Q: Which surface of the target does the binder cover?

A: The target is a C-type lectin domain-containing protein from Percomorphaceae fish, possibly just one domain of it. A helical minibinder covers the end of one helix and several neighbouring loops. All structures and binding changes here are computed, and none is confirmed by measurement.

Q: Here is the target sequence: MASSLYFVVLLCLTGGLWTGANAQGKDQSVNPDEDGDCCVSCPPGWTQFENNCYIFYFSAKDWADAEVACIAVGGNLAPVHNKEQLTFIEEMIKRSTGSEVPSWLGGHDAVKEGVWLWSDGSKFDYKFWSAGEPSNGGGAENCMVNAFSGKANDLNCQNKKSYVCGKSLY

And here is the starting binder: QLESLKEEVLEYFREFIEQFEEIKKRRNSKNFSEELEEFMEQVEYVFEDLRDEAKDGDEEDIADLAEQALEIFQDFIEEIKDDQ

Here is the predicted structure of the unmutated complex.
């Protein structure tokens, strides 16, 4: 068990642009992580950064519908735990659209005002709010949107935005 | 069909981003304000048409996407006018 997990992590860390051509024709070997079907790399359409996979959807969904859509493809609205993850997400959006398109991330305080949570349940351990944010305009701005330049804002969760899904490779 | 219309919204969005960046290079020209207005009229025409086409096809998600694209450009124009 631990050895198999270690193998997966090691292969993912060496992670070339190995995009899943399982051309080697390997069978059902007892080492499940040797062919392209395992978590060695991200699913098609997703982009890997370190031990996480991200995908940007140019779309228009409120925060909850975006979270449901991310769950349907095996992820959550993306958490952000450090500057490097945020930079990668910003660059991914700009490559996809040519611009800094505001996008939903996984942060919200809809359960309790001022208590920010990631929808994937991971620890909220990195703060990157714009100056004066979260403003919580009238108590109705409970969802996190990427504001670019290393910053986030809070917005009304009913706004329709593009969004970023994330998932861990582990 | 659905995939094609959504991609058309994205393609026009990228094209208009490129045009907007070129217009911004001429921000000190005498015609800048008029050029911005003509640009925004073109943006409105295209995305309102795509929105209407999406609504005719019962594709509310794509109609909302065309509206979002329009909002983004409206915000860009507002921001640039505030910097004047």
């Amino acid at each position: 068990m631990a050895s198999s997990l270690y193998f997966v992590v090691l292969l993912c860390l060496t992670g070339g642009l190995w995009t899943g051509a399982n051309a080697q024709g390997k069978d059902q070997s007892v080492n499940p992580d040797e062919d392209g079907d395992c978590c060695v790399s991200c699913p098609p359409g997703w982009t890997q950064f370190e031990n996480n996979c991200y995908i940007f959807y140019f779309s228009a969904k409120d925060w909850a519908d975006a979270e449901v859509a991310c769950i349907a493809v095996g992820g959550n609205l993306a958490p952000v735990h450090n500057k490097e993850q945020l930079t990668f997400i910003e660059e991914m959006i700009k490559r996809s659209t040519g611009s800094e398109v505001p996008s939903w991330l996984g942060g919200h305080d809809a359960v309790k005002e001022g208590v920010w949570l990631w929808s994937d349940g991971s620890k909220f351990d990195y703060k990157f709010w714009s100056a004066g944010e979260p403003s919580n305009g009238g108590g109705a701005e409970n969802c996190m949107v990427n504001a670019f330049s290393g910053k986030a804002n809070d917005l009304n969760c009913q706004n329709k935005k593009s969004y970023v899904c994330g998932k861990s490779l582990y | 069909q659905l995939e094609s219309l959504k991609e058309e919204v994205l393609e026009y969005f990228r094209e208009f981003i490129e045009q907007f960046e070129e217009i911004k290079k001429r921000r000190n020209s005498k015609n800048f304000s008029e050029e911005l207005e003509e640009f925004m009229e073109q943006v409105e025409y295209v995305f309102e048409d795509l929105r209407d086409e999406a609504k005719d096809g019962d594709e509310e998600d794509i109609a909302d996407l065309a509206e979002q694209a329009l909002e983004i450009f409206q915000d860009f124009i507002e921001e640039i006018k505030d910097d004047q």

Each step mutates the reference, the best design so far. What does F13Y do, in the binder's first helix?

A: F13 rests against the target's F58, T97 and V101, and the mutation is predicted to strengthen binding. Tyrosine keeps those contacts and adds a hydrogen bond to the target's S99, which likely explains the gain. This becomes the reference.

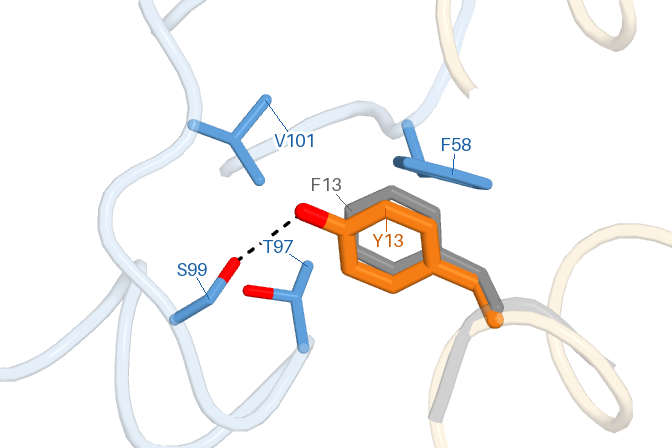
F13Y beside target F58, T97, S99 and V101, with the old side chain gray, the new one orange and the target blue. These views use one predicted model apiece and draw its polar contacts as dashes; the text follows the consensus of the predictions, so the two can differ.

Q: What about Y13F with R14V?

A: Y13 bonds to the target's S99, while R14 lies against T97 and hydrogen-bonds to the S96 backbone. The pair is predicted to weaken binding sharply, leaving no reliable placement. Since the starting design docks with F13, losing arginine's reach probably contributes.

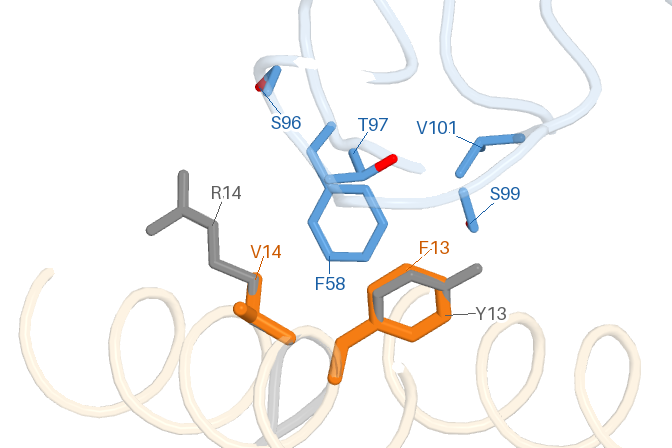
Y13F and R14V laid onto the earlier pose, near target F58, S96, T97, S99 and V101.

Q: And K6V with Y13V?

A: K6 only grazes the target's F58 and S59, whereas Y13 spans F58, T97, S99 and V101. Together the mutations are predicted to impair binding severely, and the docking becomes uncertain. Valine is probably too short to replace the ring, though K6V may also matter.

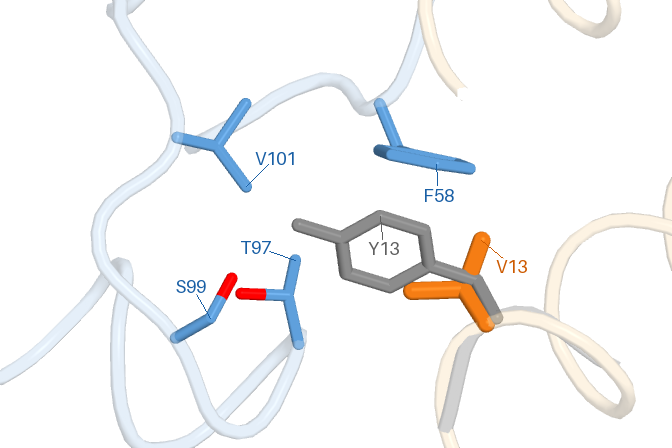
Y13V laid onto the earlier pose, near target F58, T97, S99 and V101.

Q: What happens with I17S, one turn further along?

A: I17 sits against the target's G98 and S99. Binding is predicted to stay about the same. Serine still touches G98 and hydrogen-bonds to S99 and the T97 backbone, perhaps offsetting the lost nonpolar bulk. The reference keeps isoleucine.

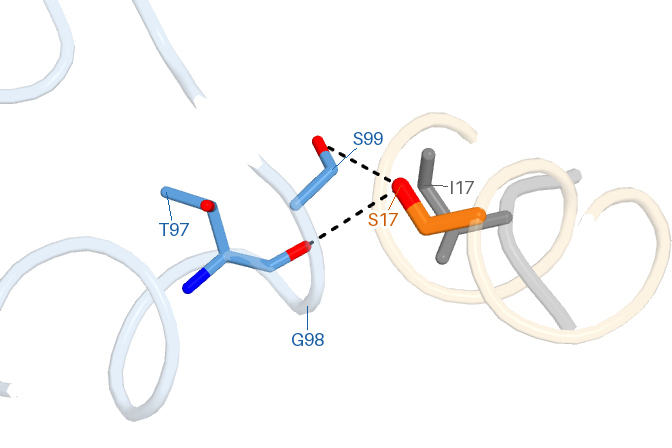
I17S beside target T97, G98 and S99.

Q: How do V9I and R14Q fare?

A: V9 brushes the target's F58, and R14 holds S96 and T97. This step is predicted to weaken binding. Both new residues keep the old contacts, while binder I17 loses G98 and binder Q68 gains a hydrogen bond to S162. These shifts do not clearly explain the decline.

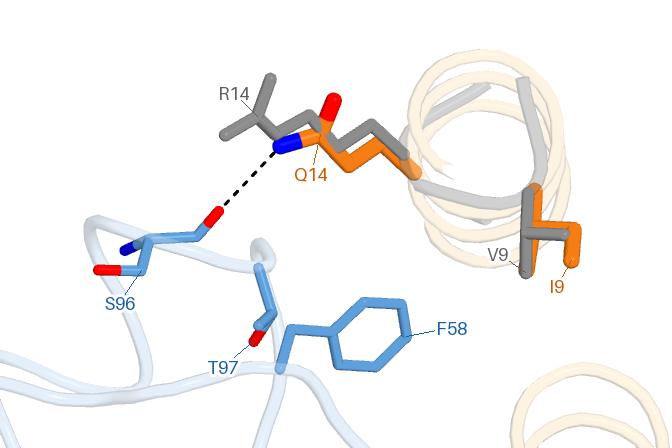
R14Q and V9I near target F58, S96 and T97.

Q: What of R14N with L65Y?

A: R14 reaches the target's S96 and T97, and L65, in the third helix, leans on F58 and S59. The combination is predicted to impair binding greatly, with no dependable pose. Asparagine may be too short, tyrosine too bulky, or both.

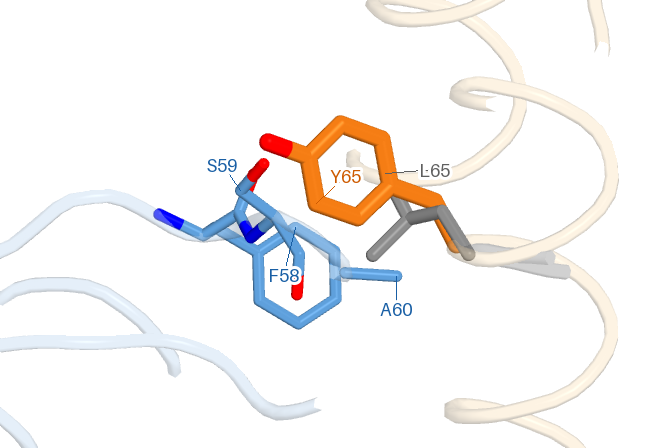
L65Y laid onto the earlier pose, near target F58, S59 and A60.

Q: And Q68R with I72S, also in the third helix?

A: Q68 touches the target's K161 and hydrogen-bonds to the backbone of S59 and S162, while I72 covers V101 and P102. These mutations are predicted to weaken binding substantially, and the binder finds no convincing position. Arginine brings positive charge near target lysines and serine removes nonpolar contact, so either could be responsible.

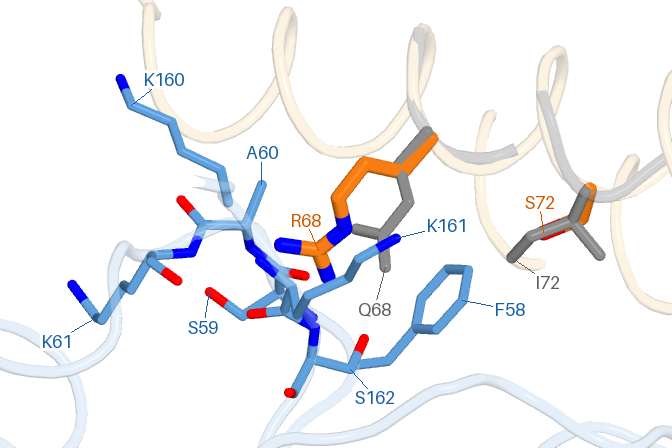
Q68R and I72S laid onto the earlier pose, near target F58, S59, A60, K61, K160, K161 and S162.

Q: What do K6R and Y13W do?

A: K6 skims the target's F58 and S59, and Y13 lies between F58 and the loop carrying S99. The pair is predicted to impair binding heavily, leaving the pose unsettled. K6R preserves charge, so the likelier cause is tryptophan, which is broader and lacks the hydroxyl.

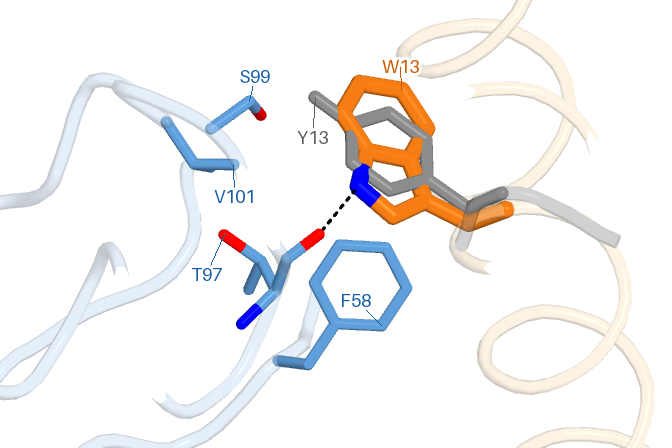
Y13W beside target F58, T97, S99 and V101.

Q: And Y13H alone?

A: Y13 supplies both ring packing and the bond to the target's S99. Histidine is predicted to weaken binding sharply, and no trustworthy pose emerges. Its smaller, more polar ring probably suits F58 and V101 poorly.

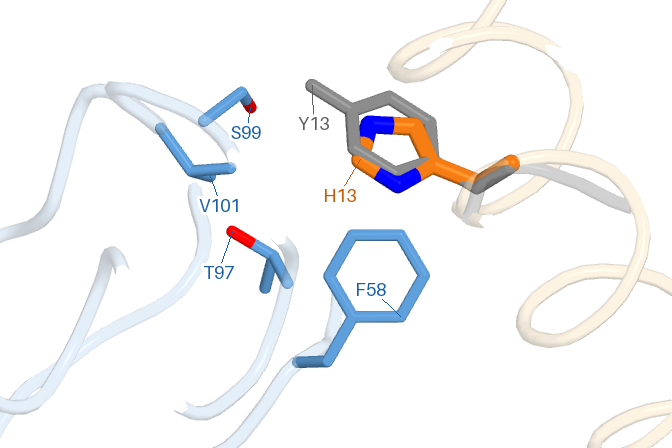
Y13H laid onto the earlier pose, near target F58, T97, S99 and V101.

Q: How about Q68E?

A: Q68 bonds to the target backbone at S59 and S162, beside K161. The mutation is predicted to impair binding severely, with the placement left in doubt. Despite the nearby lysines, glutamate may be unsuitable because it cannot donate hydrogen bonds to backbone carbonyls.

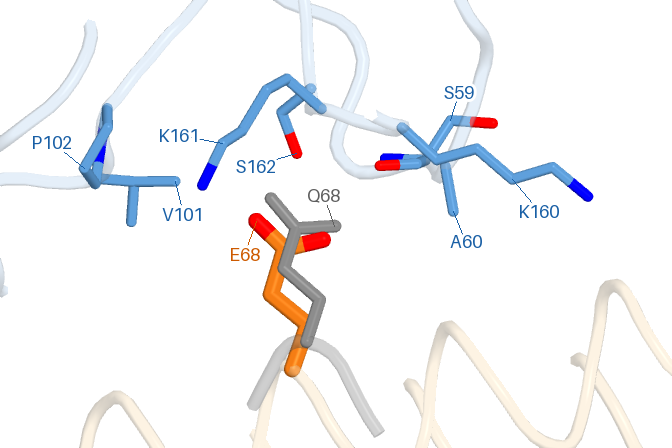
Q68E among target S59, A60, V101, P102, K160, K161 and S162.

Q: What follows from Y13A with F76L?

A: Both rings touch the target's S99, and Y13 also meets F58, T97 and V101. Replacing them is predicted to weaken binding greatly, without a credible docking. Lost packing is the likely reason, though the two effects cannot be separated.

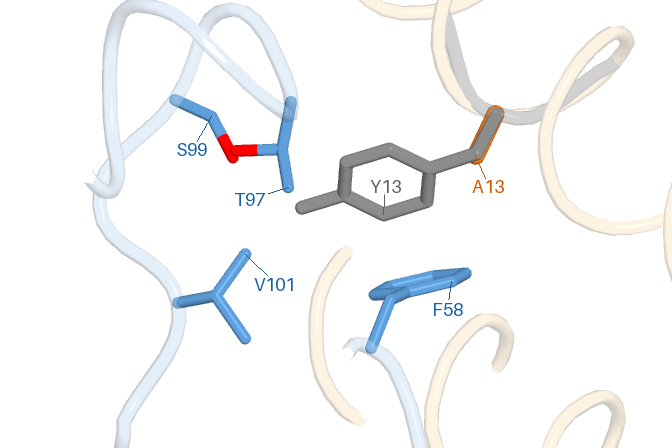
Y13A laid onto the earlier pose, near target F58, T97, S99 and V101.

Q: And L10F with Q68Y?

A: L10 rests on the target's F58, and Q68 contacts S59, K161 and S162. This step is predicted to improve binding. F10 touches both F58 and T97, although Y13 loses T97. Y68 lies against A60, V101, K161 and S162 and hydrogen-bonds to the P102 backbone. Broader packing probably helps, but neither mutation can be credited alone. Both enter the reference.

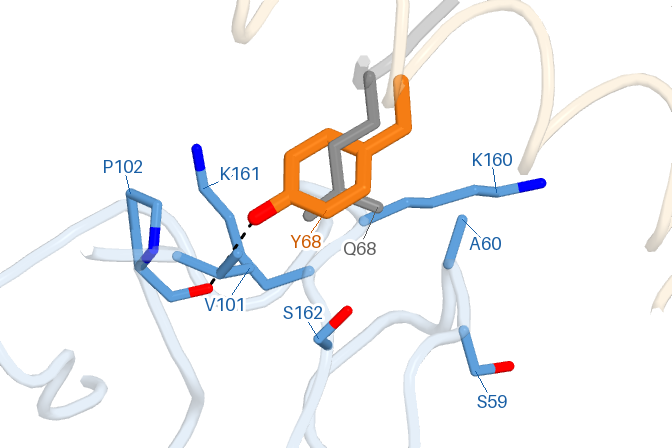
Q68Y among target S59, A60, V101, P102, K160, K161 and S162.

Q: What does F10D do?

A: F10 covers the target's F58 and T97. Aspartate is predicted to impair binding substantially. It scarcely reaches F58, and binder Y68 loses contact with S162. A short, charged side chain is probably a poor partner for the target's aromatic ring.

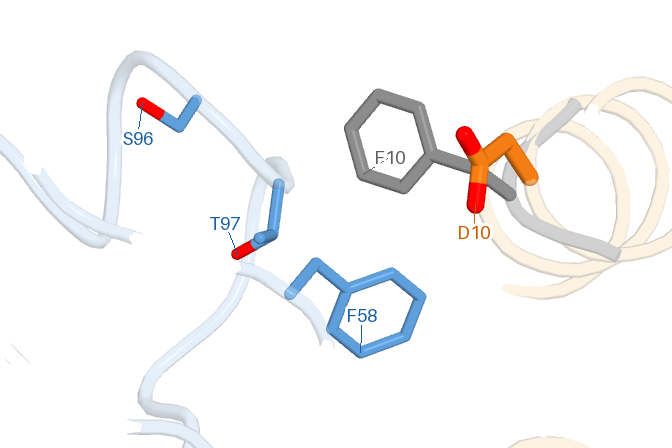
F10D beside target F58, S96 and T97.

Q: And D56E, in the second helix?

A: D56 has no lasting contact with the target, and the mutation is predicted to leave binding essentially unchanged. Glutamate makes no steady contact either and keeps the charge, which likely explains this. The reference retains D56.

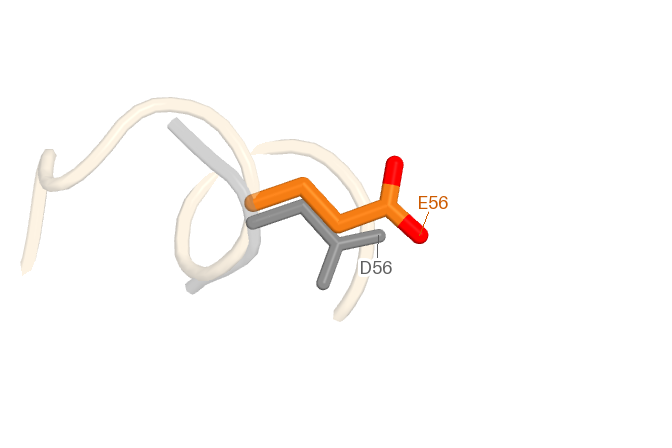
D56E, with no target residue close enough to be drawn.

Q: What about I17L with D64F?

A: I17 touches the target's G98 and S99, while D64, in the third helix, forms a salt bridge with K160. The pair is predicted to weaken binding severely, and the arrangement becomes unreliable. Phenylalanine cannot form that bridge, a plausible cause, though leucine's different branching may contribute.

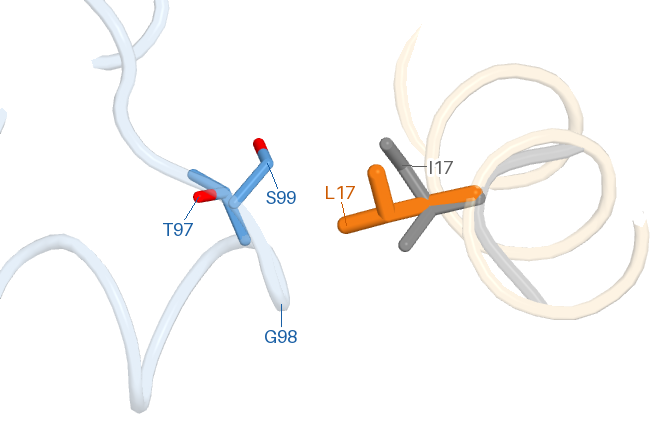
I17L laid onto the earlier pose, near target T97, G98 and S99.

Q: How do L65I and I80A fare?

A: L65 lies against the target's F58 and S59, and I80, later in the same helix, makes no persistent contact. Together they are predicted to strengthen binding. I65 touches the same residues and A80 stays clear of the target, so the contacts do not explain the gain. The reference takes both.

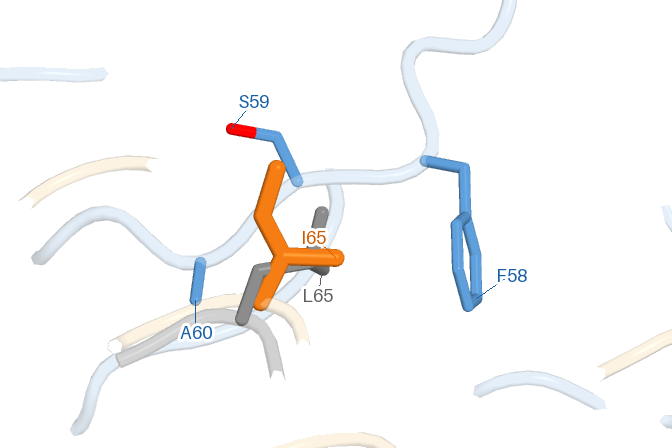
L65I beside target F58, S59 and A60.

Q: What about I17S with D56E?

A: I17 meets the target's G98 and S99, while D56 has no steady partner. The combination is predicted to impair binding greatly. The binder shifts, and neither new residue holds the target. Binder Y68 gains contact with F58 and S59, and binder A69 with F58, but the Y13 bond to S99 and the D64 bridge to K160 disappear. Each mutation was neutral on an earlier reference, so tolerance apparently depends on the surrounding sequence.

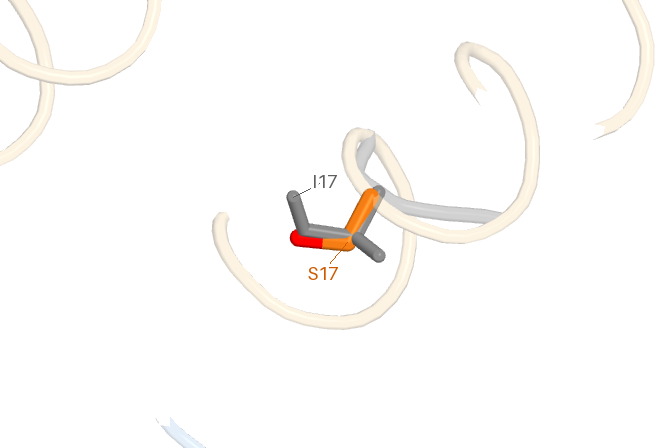
I17S with the old binder laid onto the new pose, and no target residue close enough to be drawn.

Q: And I17S with I65L?

A: I17 contacts the target's G98 and S99, and I65 contacts F58 and S59. This step is predicted to weaken binding sharply. L65 keeps the same partners, binder Y13 regains T97, and S17 touches G98 and bonds to the T97 backbone. Serine lacks its earlier bond to S99, which may matter, but the contacts hardly account for so large a loss.

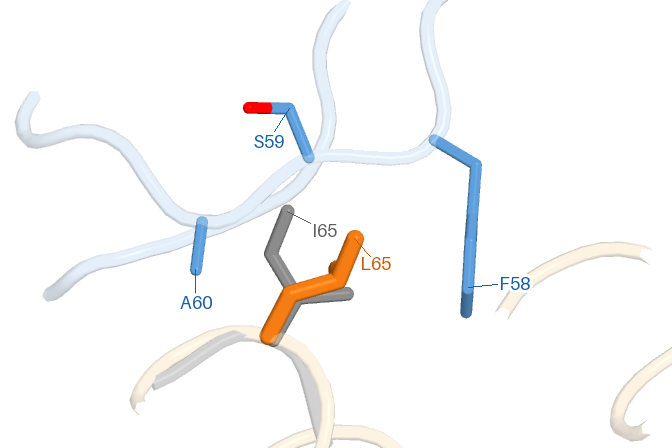
I65L with the old binder laid onto the new pose, near target F58, S59 and A60.

Q: Which design is best overall?

A: The one carrying L10F, F13Y, L65I, Q68Y and I80A. Together these are predicted to improve binding greatly over the start, with a confidently modelled interface.

Its sequence is: QLESLKEEVFEYYREFIEQFEEIKKRRNSKNFSEELEEFMEQVEYVFEDLRDEAKDGDEEDIADIAEYALEIFQDFIEEAKDDQ

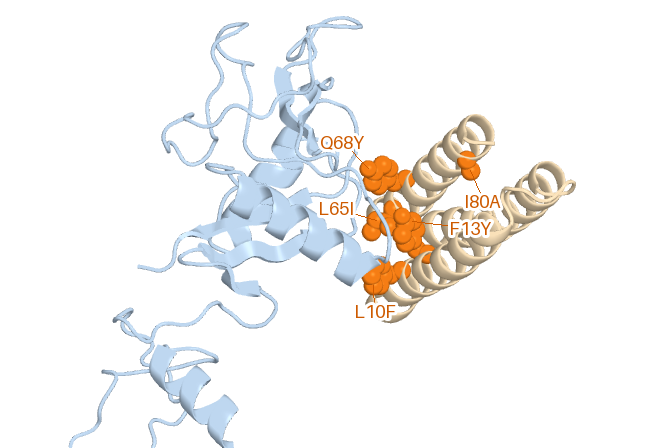
The whole final complex, with the target pale blue, the binder pale orange and the side chains that differ from the start as orange spheres.

Q: So what does this target want from a binder?

A: The predictions favor nonpolar packing around the target's F58, supplied by phenylalanine at binder position 10, tyrosine at 13 and isoleucine at 65. The tyrosine also hydrogen-bonds to the target's S99, in a loop further covered by binder I17, I72 and F76. Tyrosine at 68 suits the space by the target's A60, K161 and S162 and bonds to the P102 backbone, while aspartate at 64 pairs with K160.

They disfavor aspartate at binder position 10, glutamate at 68 and histidine at 13. Other replacements of Y13, and changes to R14, D64, I72 or F76, also look risky, although that evidence comes from paired mutations. Serine at 17 is tolerated on one reference but is best not relied on alongside other changes.